# Mutating an antibody Fv against a helical DPANN protein

A lone tyrosine is the only aromatic residue in this binding site, a mostly helical surface rich in charged side chains. The target is a nucleotide modification associated domain-containing protein from the DPANN group, possibly just one domain of it, and the binder is an antibody Fv. All structures and binding outcomes here are computed, not measured.

Target sequence: MNEPLMEAIADEVKELLKEKNKSYGDGNITSIGKQGILIRLQEKVERLKNMIEKDIDDKESREDSWKDIIGYGIIGTMVERGGWE

Starting Fv: VH: DVQLQESGPSLVKPSQTLSLTCSVTGDGISILAWSWIRKFPGNRLEYMGFVFPNGGAYYNPSLKSRISITRDTSKNQYYLDLNSVTTEDTATYYCANDTLDYWGQGTLVTVSA VL: DIVLTQSPATLSVTPGNSVSLSCRASQSVRSELHWYQQKSHESPRLLIKYANERASGIPSRFSGSGSGTDFTLSINSVETEDFGMYFCQQSDSDPATFGGGTKLEIK

The predicted pose of the binder on its target:
């Protein structure tokens, strides 16, 4: 496993999550709950599936969707641990 | 195919609550959240907020505590309440799905004494 | 909020000619930029999603390009049914925001 690359991606997702939280807000996550987080994550999964099914060659859009899925995974884990707020 | 239709009053007096209903019909198995958008005179569009089936909602901070978006999943209906309206709330109001690819026809609401 | 600035405000074109419409974001929206057409007395119609992907049923004369902050909608060989308003919309950050629009009108 390429640990430097893995660590770089994790850092990118961390910064992405911080930027999005400025507009998303703590109250929004609390209001939509785990089901809302799952729905947002599902939208990104469906985006990836559509790009594969239609043979859409857009590496940047695929990476954005992957990073968003990781971000929602982090948020979901934080909510499970009671540490979102 | 999914059909969305807004309904409600076309005239509301200042300080009252604007209340609209979005009715959803058709084969809409992929709709995950319900949005409200409004278009002001002069073609400025504003995203107002959304609601998930579980009742969780997001509201544009520009509307603060004036806005409420709710749902009745048994009727396939979604509701917008905007409190304490002024003439600046005169707009065409649209309901739409979460990805904004299905829109209702829009309903013009005029706020006037 | 992310501000989307569309230019020009009005674009006059003779049918058969090609045009490009610009949308500039105040900060990166990655590729989460979408284009809509709205004709008089109609609701918005999704044309392009994710900067460059045509929505279902949209003619191939419509295409989109760009990423980050600068985006373009291109209409090759404009037809008479293409006249109306065009809006860009970003979904990268809440709240979603729209550009001020470009009016495409007959020259």
């Amino acid at each position: 496993m390429n640990e430097p690359l893995m660590e770089a991606i994790a850092d990118e997702v961390k910064e992405l999550l911080k930027e999005k939280n400025k507009s998303y807000g703590d109250g929004n996550i609390t209001s939509i709950g785990k089901q809302g987080i799952l729905i947002r994550l599902q939208e990104k999964v469906e985006r990836l599936k559509n790009m594969i099914e239609k043979d859409i060659d857009d590496k940047e859009s695929r990476e954005d969707s992957w990073k968003d899925i990781i971000g929602y995974g982090i948020i979901g884990t934080m909510v499970e641990r009671g540490g979102w707020e | 195919d999914v059909q969305l239709q807004e309904s409600g009053p076309s005239l509301v007096k200042p300080s009252q609550t604007l209340s609209l209903t979005c009715s959803v019909t058709g084969d809409g198995i992929s709709i995950l959240a319900w949005s409200w958008i409004r278009k002001f005179p002069g073609n400025r569009l504003e995203y107002m907020g959304f609601v998930f089936p579980n009742g969780g909602a997001y509201y544009n901070p520009s509307l603060k505590s004036r806005i409420s978006i709710t749902r009745d999943t048994s009727k396939n209906q979604y509701y917008l309440d905007l409190n304490s309206v002024t003439t600046e709330d005169t707009a065409t109001y649209y309901c739409a799905n979460d990805t904004l690819d299905y829109w209702g026809q829009g309903t013009l609401v005029t706020v006037s004494a | 909020d992310i501000v989307l600035t569309q230019s020009p405000a009005t674009l006059s074109v003779t049918p058969g000619n090609s045009v490009s419409l610009s949308c500039r974001a105040s900060q990166s929206v990655r590729s989460e930029l979408h284009w809509y057409q709205q004709k008089s007395h109609e609701s918005p119609r999704l044309l392009i999603k994710y900067a460059n992907e045509r929505a279902s049923g949209i003619p191939s004369r419509f295409s989109g390009s760009g990423s980050g902050t600068d985006f373009t909608l291109s209409i090759n060989s404009v037809e008479t049914e293409d006249f109306g308003m065009y809006f860009c919309q970003q979904s990268d950050s809440d709240p979603a925001t729209f550009g001020g629009g470009t009016k495409l009108e007959i020259k």

Binder residues are marked VH or VL and numbered sequentially along each chain, not by an antibody scheme; unmarked residues are the target's. Each round mutates the reference, the best design so far.

Round 1. VH N54D puts an acid in place of a CDR-H2 asparagine that hydrogen-bonds to Gln35 and rests against it. Predicted affinity is unchanged, and the reference stays. The aspartate keeps the packing without the hydrogen bond, which suggests that this bond is worth little.

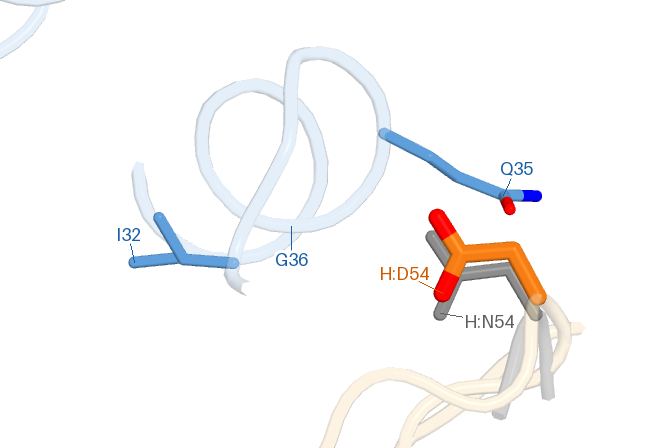
VH N54D beside target Ile32, Gln35 and Gly36, with the old side chain gray, the new one orange and target residues blue. Throughout, dashed lines are the polar contacts of just the one model drawn; the description keeps to bonds found in a majority of the models.

Round 2. VH G56P, VL Q27H and VL S93F arrive together. The glycine grazes Ser31 and Ile32, the glutamine has no steady contact, and the serine brushes Ser23. Think of the trio as a predicted upgrade to binding; it becomes the reference. VH Pro56 packs on Ile32, VL His27 hydrogen-bonds to Glu19, and VL Phe93 lies across Glu19, Lys20 and Ser23, although VL Glu53 loses its bond to Asn50. Covering more surface probably helps, but no single mutation can take the credit.

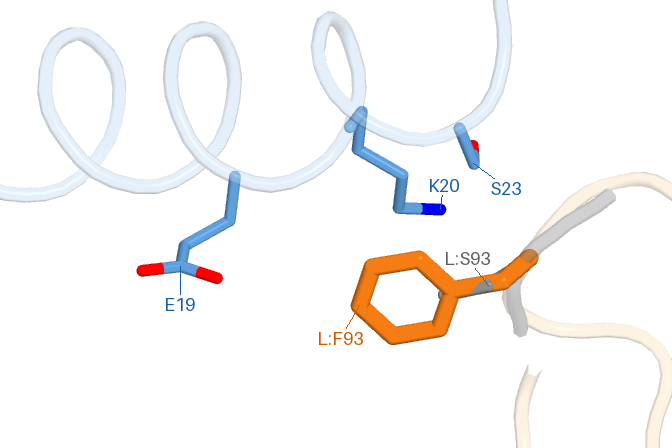
VL S93F beside target Glu19, Lys20 and Ser23.

Round 3. VH F52Y adds a hydroxyl to a ring that covers Ile32, Gly36 and Ile39. The modelled verdict is an equivalent binder, so the mutation is dropped. Tyrosine keeps those contacts and hydrogen-bonds to Arg40, while VH Phe50 stops packing on that arginine. Gain and loss may cancel.

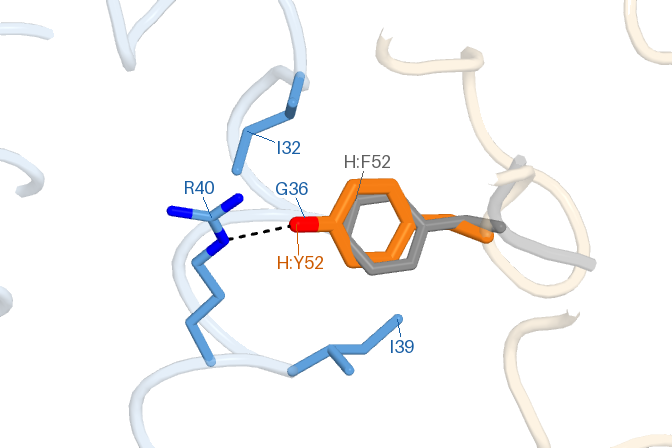
VH F52Y beside target Ile32, Gly36, Ile39 and Arg40.

Round 4. VH Y58L replaces a tyrosine resting on Asn28, while VL H27Q and VL F93S restore the starting residues opposite Glu19, Lys20 and Ser23. Predicted affinity falls, and the reference stays. All three replacements only skim the target, and VH Phe50 loses contact with Arg40. Reduced packing is the likely cause, though the blame cannot be divided among the mutations.

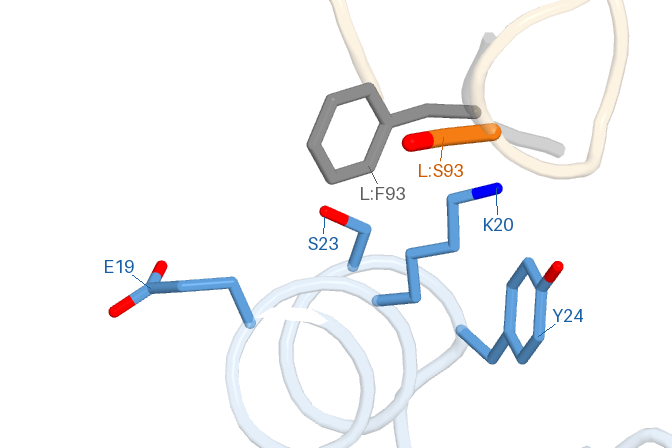
VL F93S beside target Glu19, Lys20, Ser23 and Tyr24.

Round 5. VH L32G removes a CDR-H1 side chain that leans on Ile39 and Glu43. The variant is expected to bind as tightly as the reference, which is retained. Glycine makes no steady contact, so the leucine's packing appears dispensable.

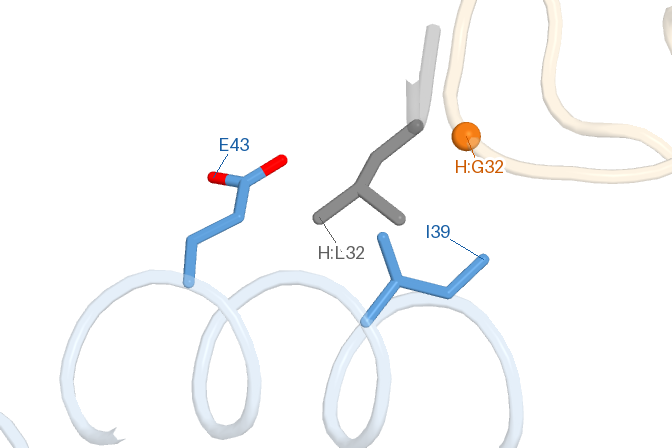
VH L32G beside target Ile39 and Glu43.

Round 6. VL N52R replaces a CDR-L2 asparagine that only just reaches Asp58. Predicted affinity improves, and this is the new reference. The arginine forms salt bridges with Asp58 and Glu60, and VL Ser31 and VL Ser67 also gain hydrogen bonds to Glu60. A long, positive side chain plausibly suits this spot because it can engage both acids at once.

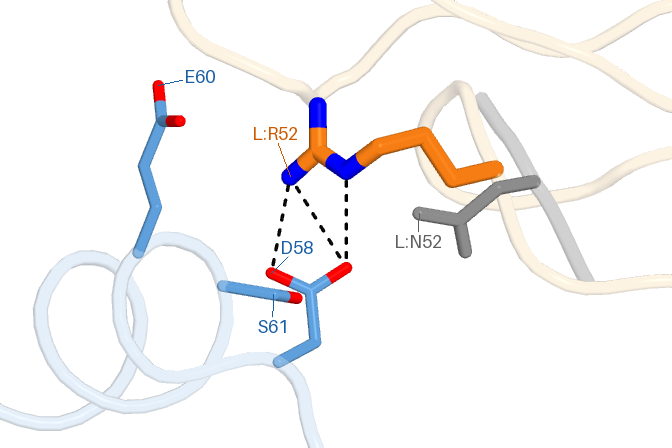
VL N52R beside target Asp58, Glu60 and Ser61.

Round 7. VL E32Y replaces a CDR-L1 glutamate that forms a salt bridge with Lys44 but sits close to the like-charged Asp68. Count it as a computed upgrade to binding, carried forward into the reference. Tyrosine hydrogen-bonds to both residues and packs on Asp64 and Asp68. Next door, VL Ser31 trades its hydrogen bond to Glu60 for backbone and side-chain bonds to Asp64, while VH Tyr58 leaves Asn28. Relief of repulsion probably contributes, since a neutral hydroxyl can partner either charge.

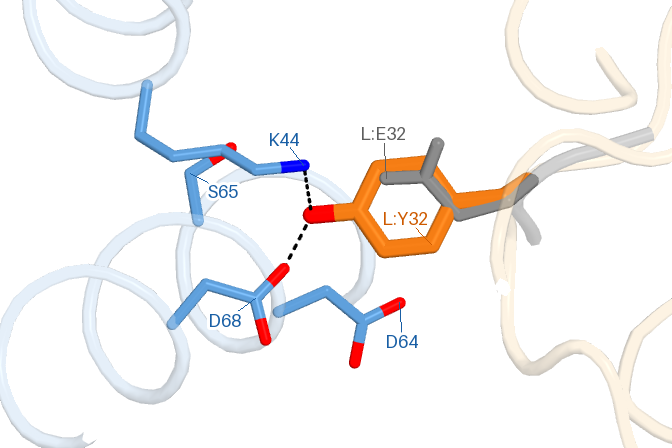
VL E32Y beside target Lys44, Asp64, Ser65 and Asp68.

Round 8. VH G28S alters a CDR-H1 glycine with no steady hold on the target. The predicted verdict is an equivalent binder, and the reference stands. Serine finds no partner either, as fits a position outside the interface.

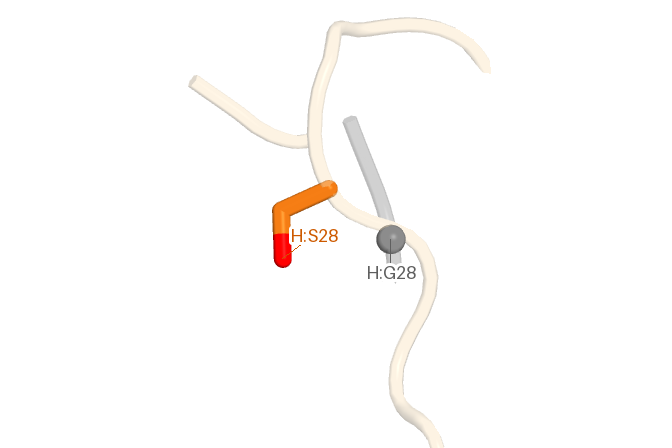
VH G28S, with no target residue near enough to draw.

Round 9. VL H27R, VL S31N and VL D94F are combined. The histidine now only grazes Glu19; the serine packs on Glu60 and bonds to Asp64; the aspartate forms a salt bridge with Arg40 and holds Tyr24 by packing and a backbone hydrogen bond. Modelled affinity falls, so none is kept. VL Arg27 remains marginal, VL Asn31 keeps the Asp64 bonds without the Glu60 packing, and VL Phe94 retains only the Tyr24 packing. VH Phe52 and VH Tyr58 gain contacts, while VL Tyr32 stops packing on Asp68. The lost Arg40 bridge is a reasonable suspect, but it is not tested alone.

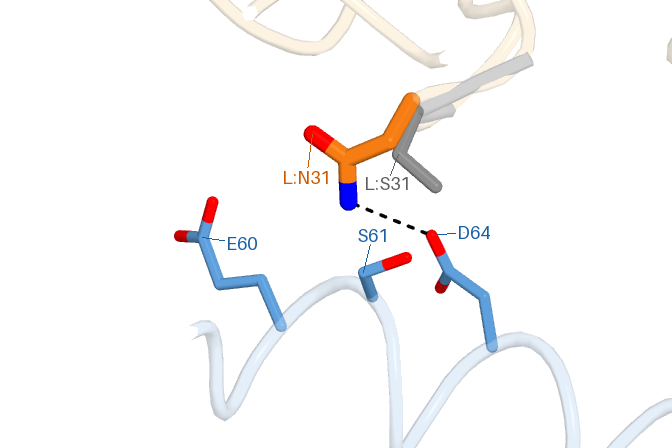
VL S31N beside target Glu60, Ser61 and Asp64.

Round 10. VL S31P changes only that serine, with its Glu60 packing and its bonds to Asp64. The variant is predicted to bind far less tightly than the reference and is discarded. Proline rests on Ser61 and Asp64 without hydrogen-bonding, and VL Tyr32 again loses its packing on Asp68. Having neither a backbone NH nor a hydroxyl, proline cannot donate the serine's bonds, and its ring may also strain the loop.

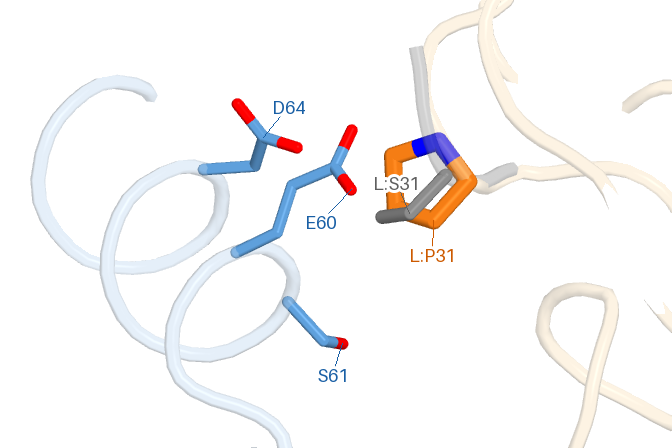
VL S31P beside target Glu60, Ser61 and Asp64.

Round 11. VH F52L shrinks the side chain spanning Ile32, Gly36 and Ile39. Computed affinity is unchanged, as is the reference. Leucine touches only Ile32; elsewhere, VH Leu32 leaves Glu43 and VL His27 settles against Glu19. Taken with round 3, this suggests that the position accepts various largely hydrophobic side chains.

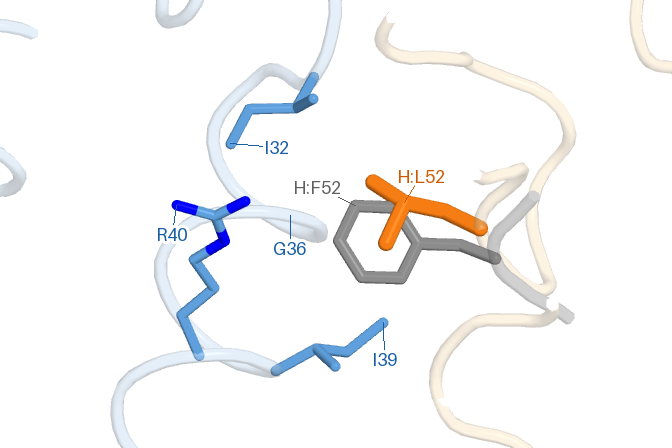
VH F52L beside target Ile32, Gly36, Ile39 and Arg40.

Round 12. VL H27N, VL Y50Q and VL F93Y replace, respectively, the histidine grazing Glu19, a tyrosine packed on Arg47, and the phenylalanine now over Lys20, Ser23 and Tyr24. Think of the set as neutral for predicted binding; it is not adopted. VL Asn27 stays marginal, VL Gln50 hydrogen-bonds to Arg47, and VL Tyr93 still covers Lys20 and Ser23. Each may be an adequate substitute, or opposing effects may offset one another.

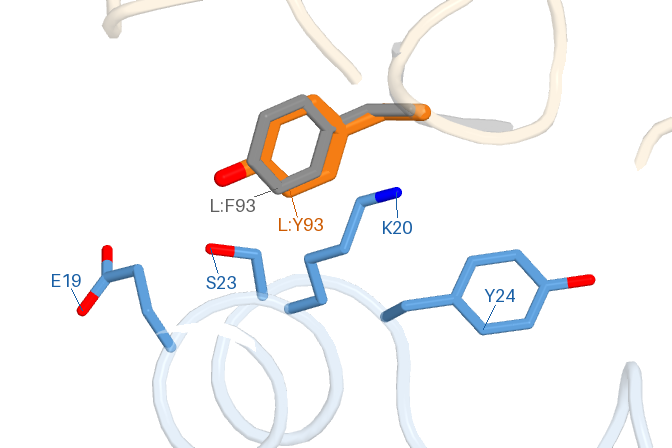
VL F93Y beside target Glu19, Lys20, Ser23 and Tyr24.

Round 13. VL E53L replaces a CDR-L2 glutamate that forms a salt bridge with Arg47 and packs on Ile56. The modelled verdict is an impaired binder, so the glutamate stays. Leucine preserves the Ile56 contact but cannot pair with the arginine. That charge pair seems to matter more than the packing gained elsewhere by VH Tyr58 and VL Phe93.

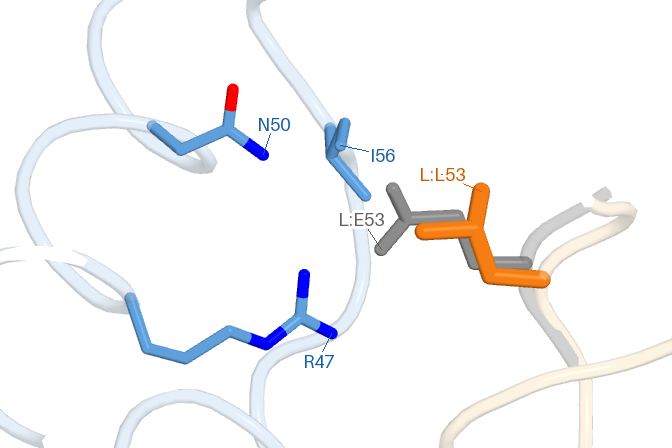
VL E53L beside target Arg47, Asn50 and Ile56.

Round 14. VL S31Q puts a longer polar side chain in place of the serine touching Glu60 and Asp64. Predicted affinity falls, and the reference holds. Glutamine keeps the backbone bond to Asp64 but loses the side-chain one, instead hydrogen-bonding to Glu60 and packing on Glu60 and Ser61. It may overreach where serine fits; retaining the backbone bond could explain why it costs less than proline.

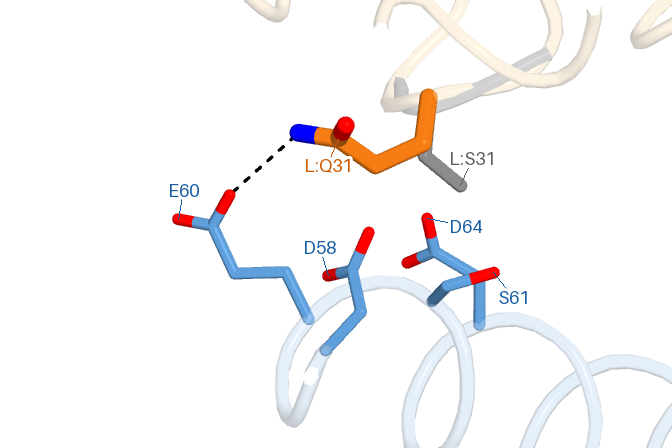
VL S31Q beside target Asp58, Glu60, Ser61 and Asp64.

Round 15. VL H27Y enlarges the CDR-L1 residue that brushes Glu19. The variant is expected to bind as tightly as the reference and is not kept. Tyrosine both hydrogen-bonds to Glu19 and packs on it, so the contacts alone do not explain the flat result.

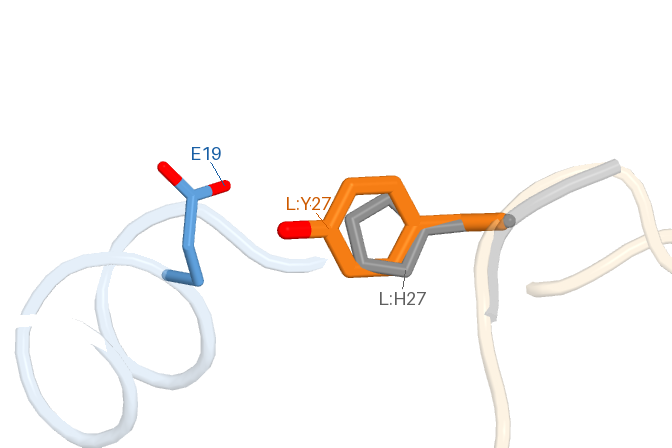
VL H27Y beside target Glu19.

The best design overall is the reference from round 7, carrying VH G56P and VL Q27H, E32Y, N52R and S93F. It is predicted to bind far better than the starting Fv, with moderate confidence in the modelled interface.

Final Fv: VH: DVQLQESGPSLVKPSQTLSLTCSVTGDGISILAWSWIRKFPGNRLEYMGFVFPNGPAYYNPSLKSRISITRDTSKNQYYLDLNSVTTEDTATYYCANDTLDYWGQGTLVTVSA VL: DIVLTQSPATLSVTPGNSVSLSCRASHSVRSYLHWYQQKSHESPRLLIKYARERASGIPSRFSGSGSGTDFTLSINSVETEDFGMYFCQQSDFDPATFGGGTKLEIK

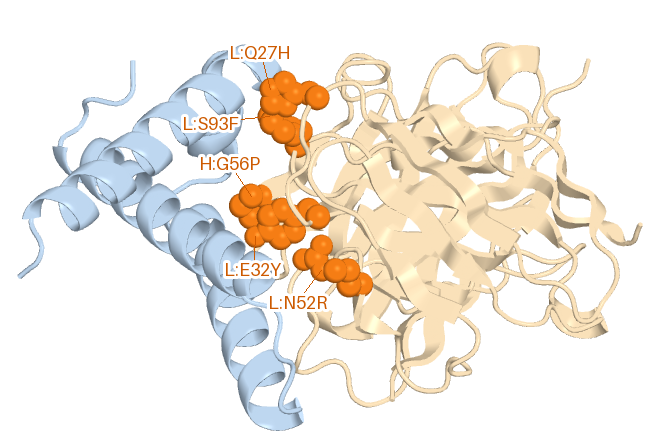
The whole final complex, with the target pale blue, the binder pale orange and side chains that differ from the start as orange spheres.

For this target, the predictions favor an interface carried mainly by VL and matched to the local charges. They call for arginine at VL 52 against Asp58 and Glu60, an acid at VL 53 against Arg47, a small serine at VL 31 bonded to Asp64, and a neutral tyrosine at VL 32 between Lys44 and Asp68. An aromatic ring at VL 93 over Lys20 and Ser23 and an aspartate at VL 94 beside Arg40 also look useful, though that evidence comes only from combined mutations. VH 28, 32, 52 and 54 and VL 27 tolerate the substitutions tried singly. The predictions argue against an acid at VL 32, a hydrophobic replacement for VL Glu53, a long side chain at VL 31 and, most strongly, proline there.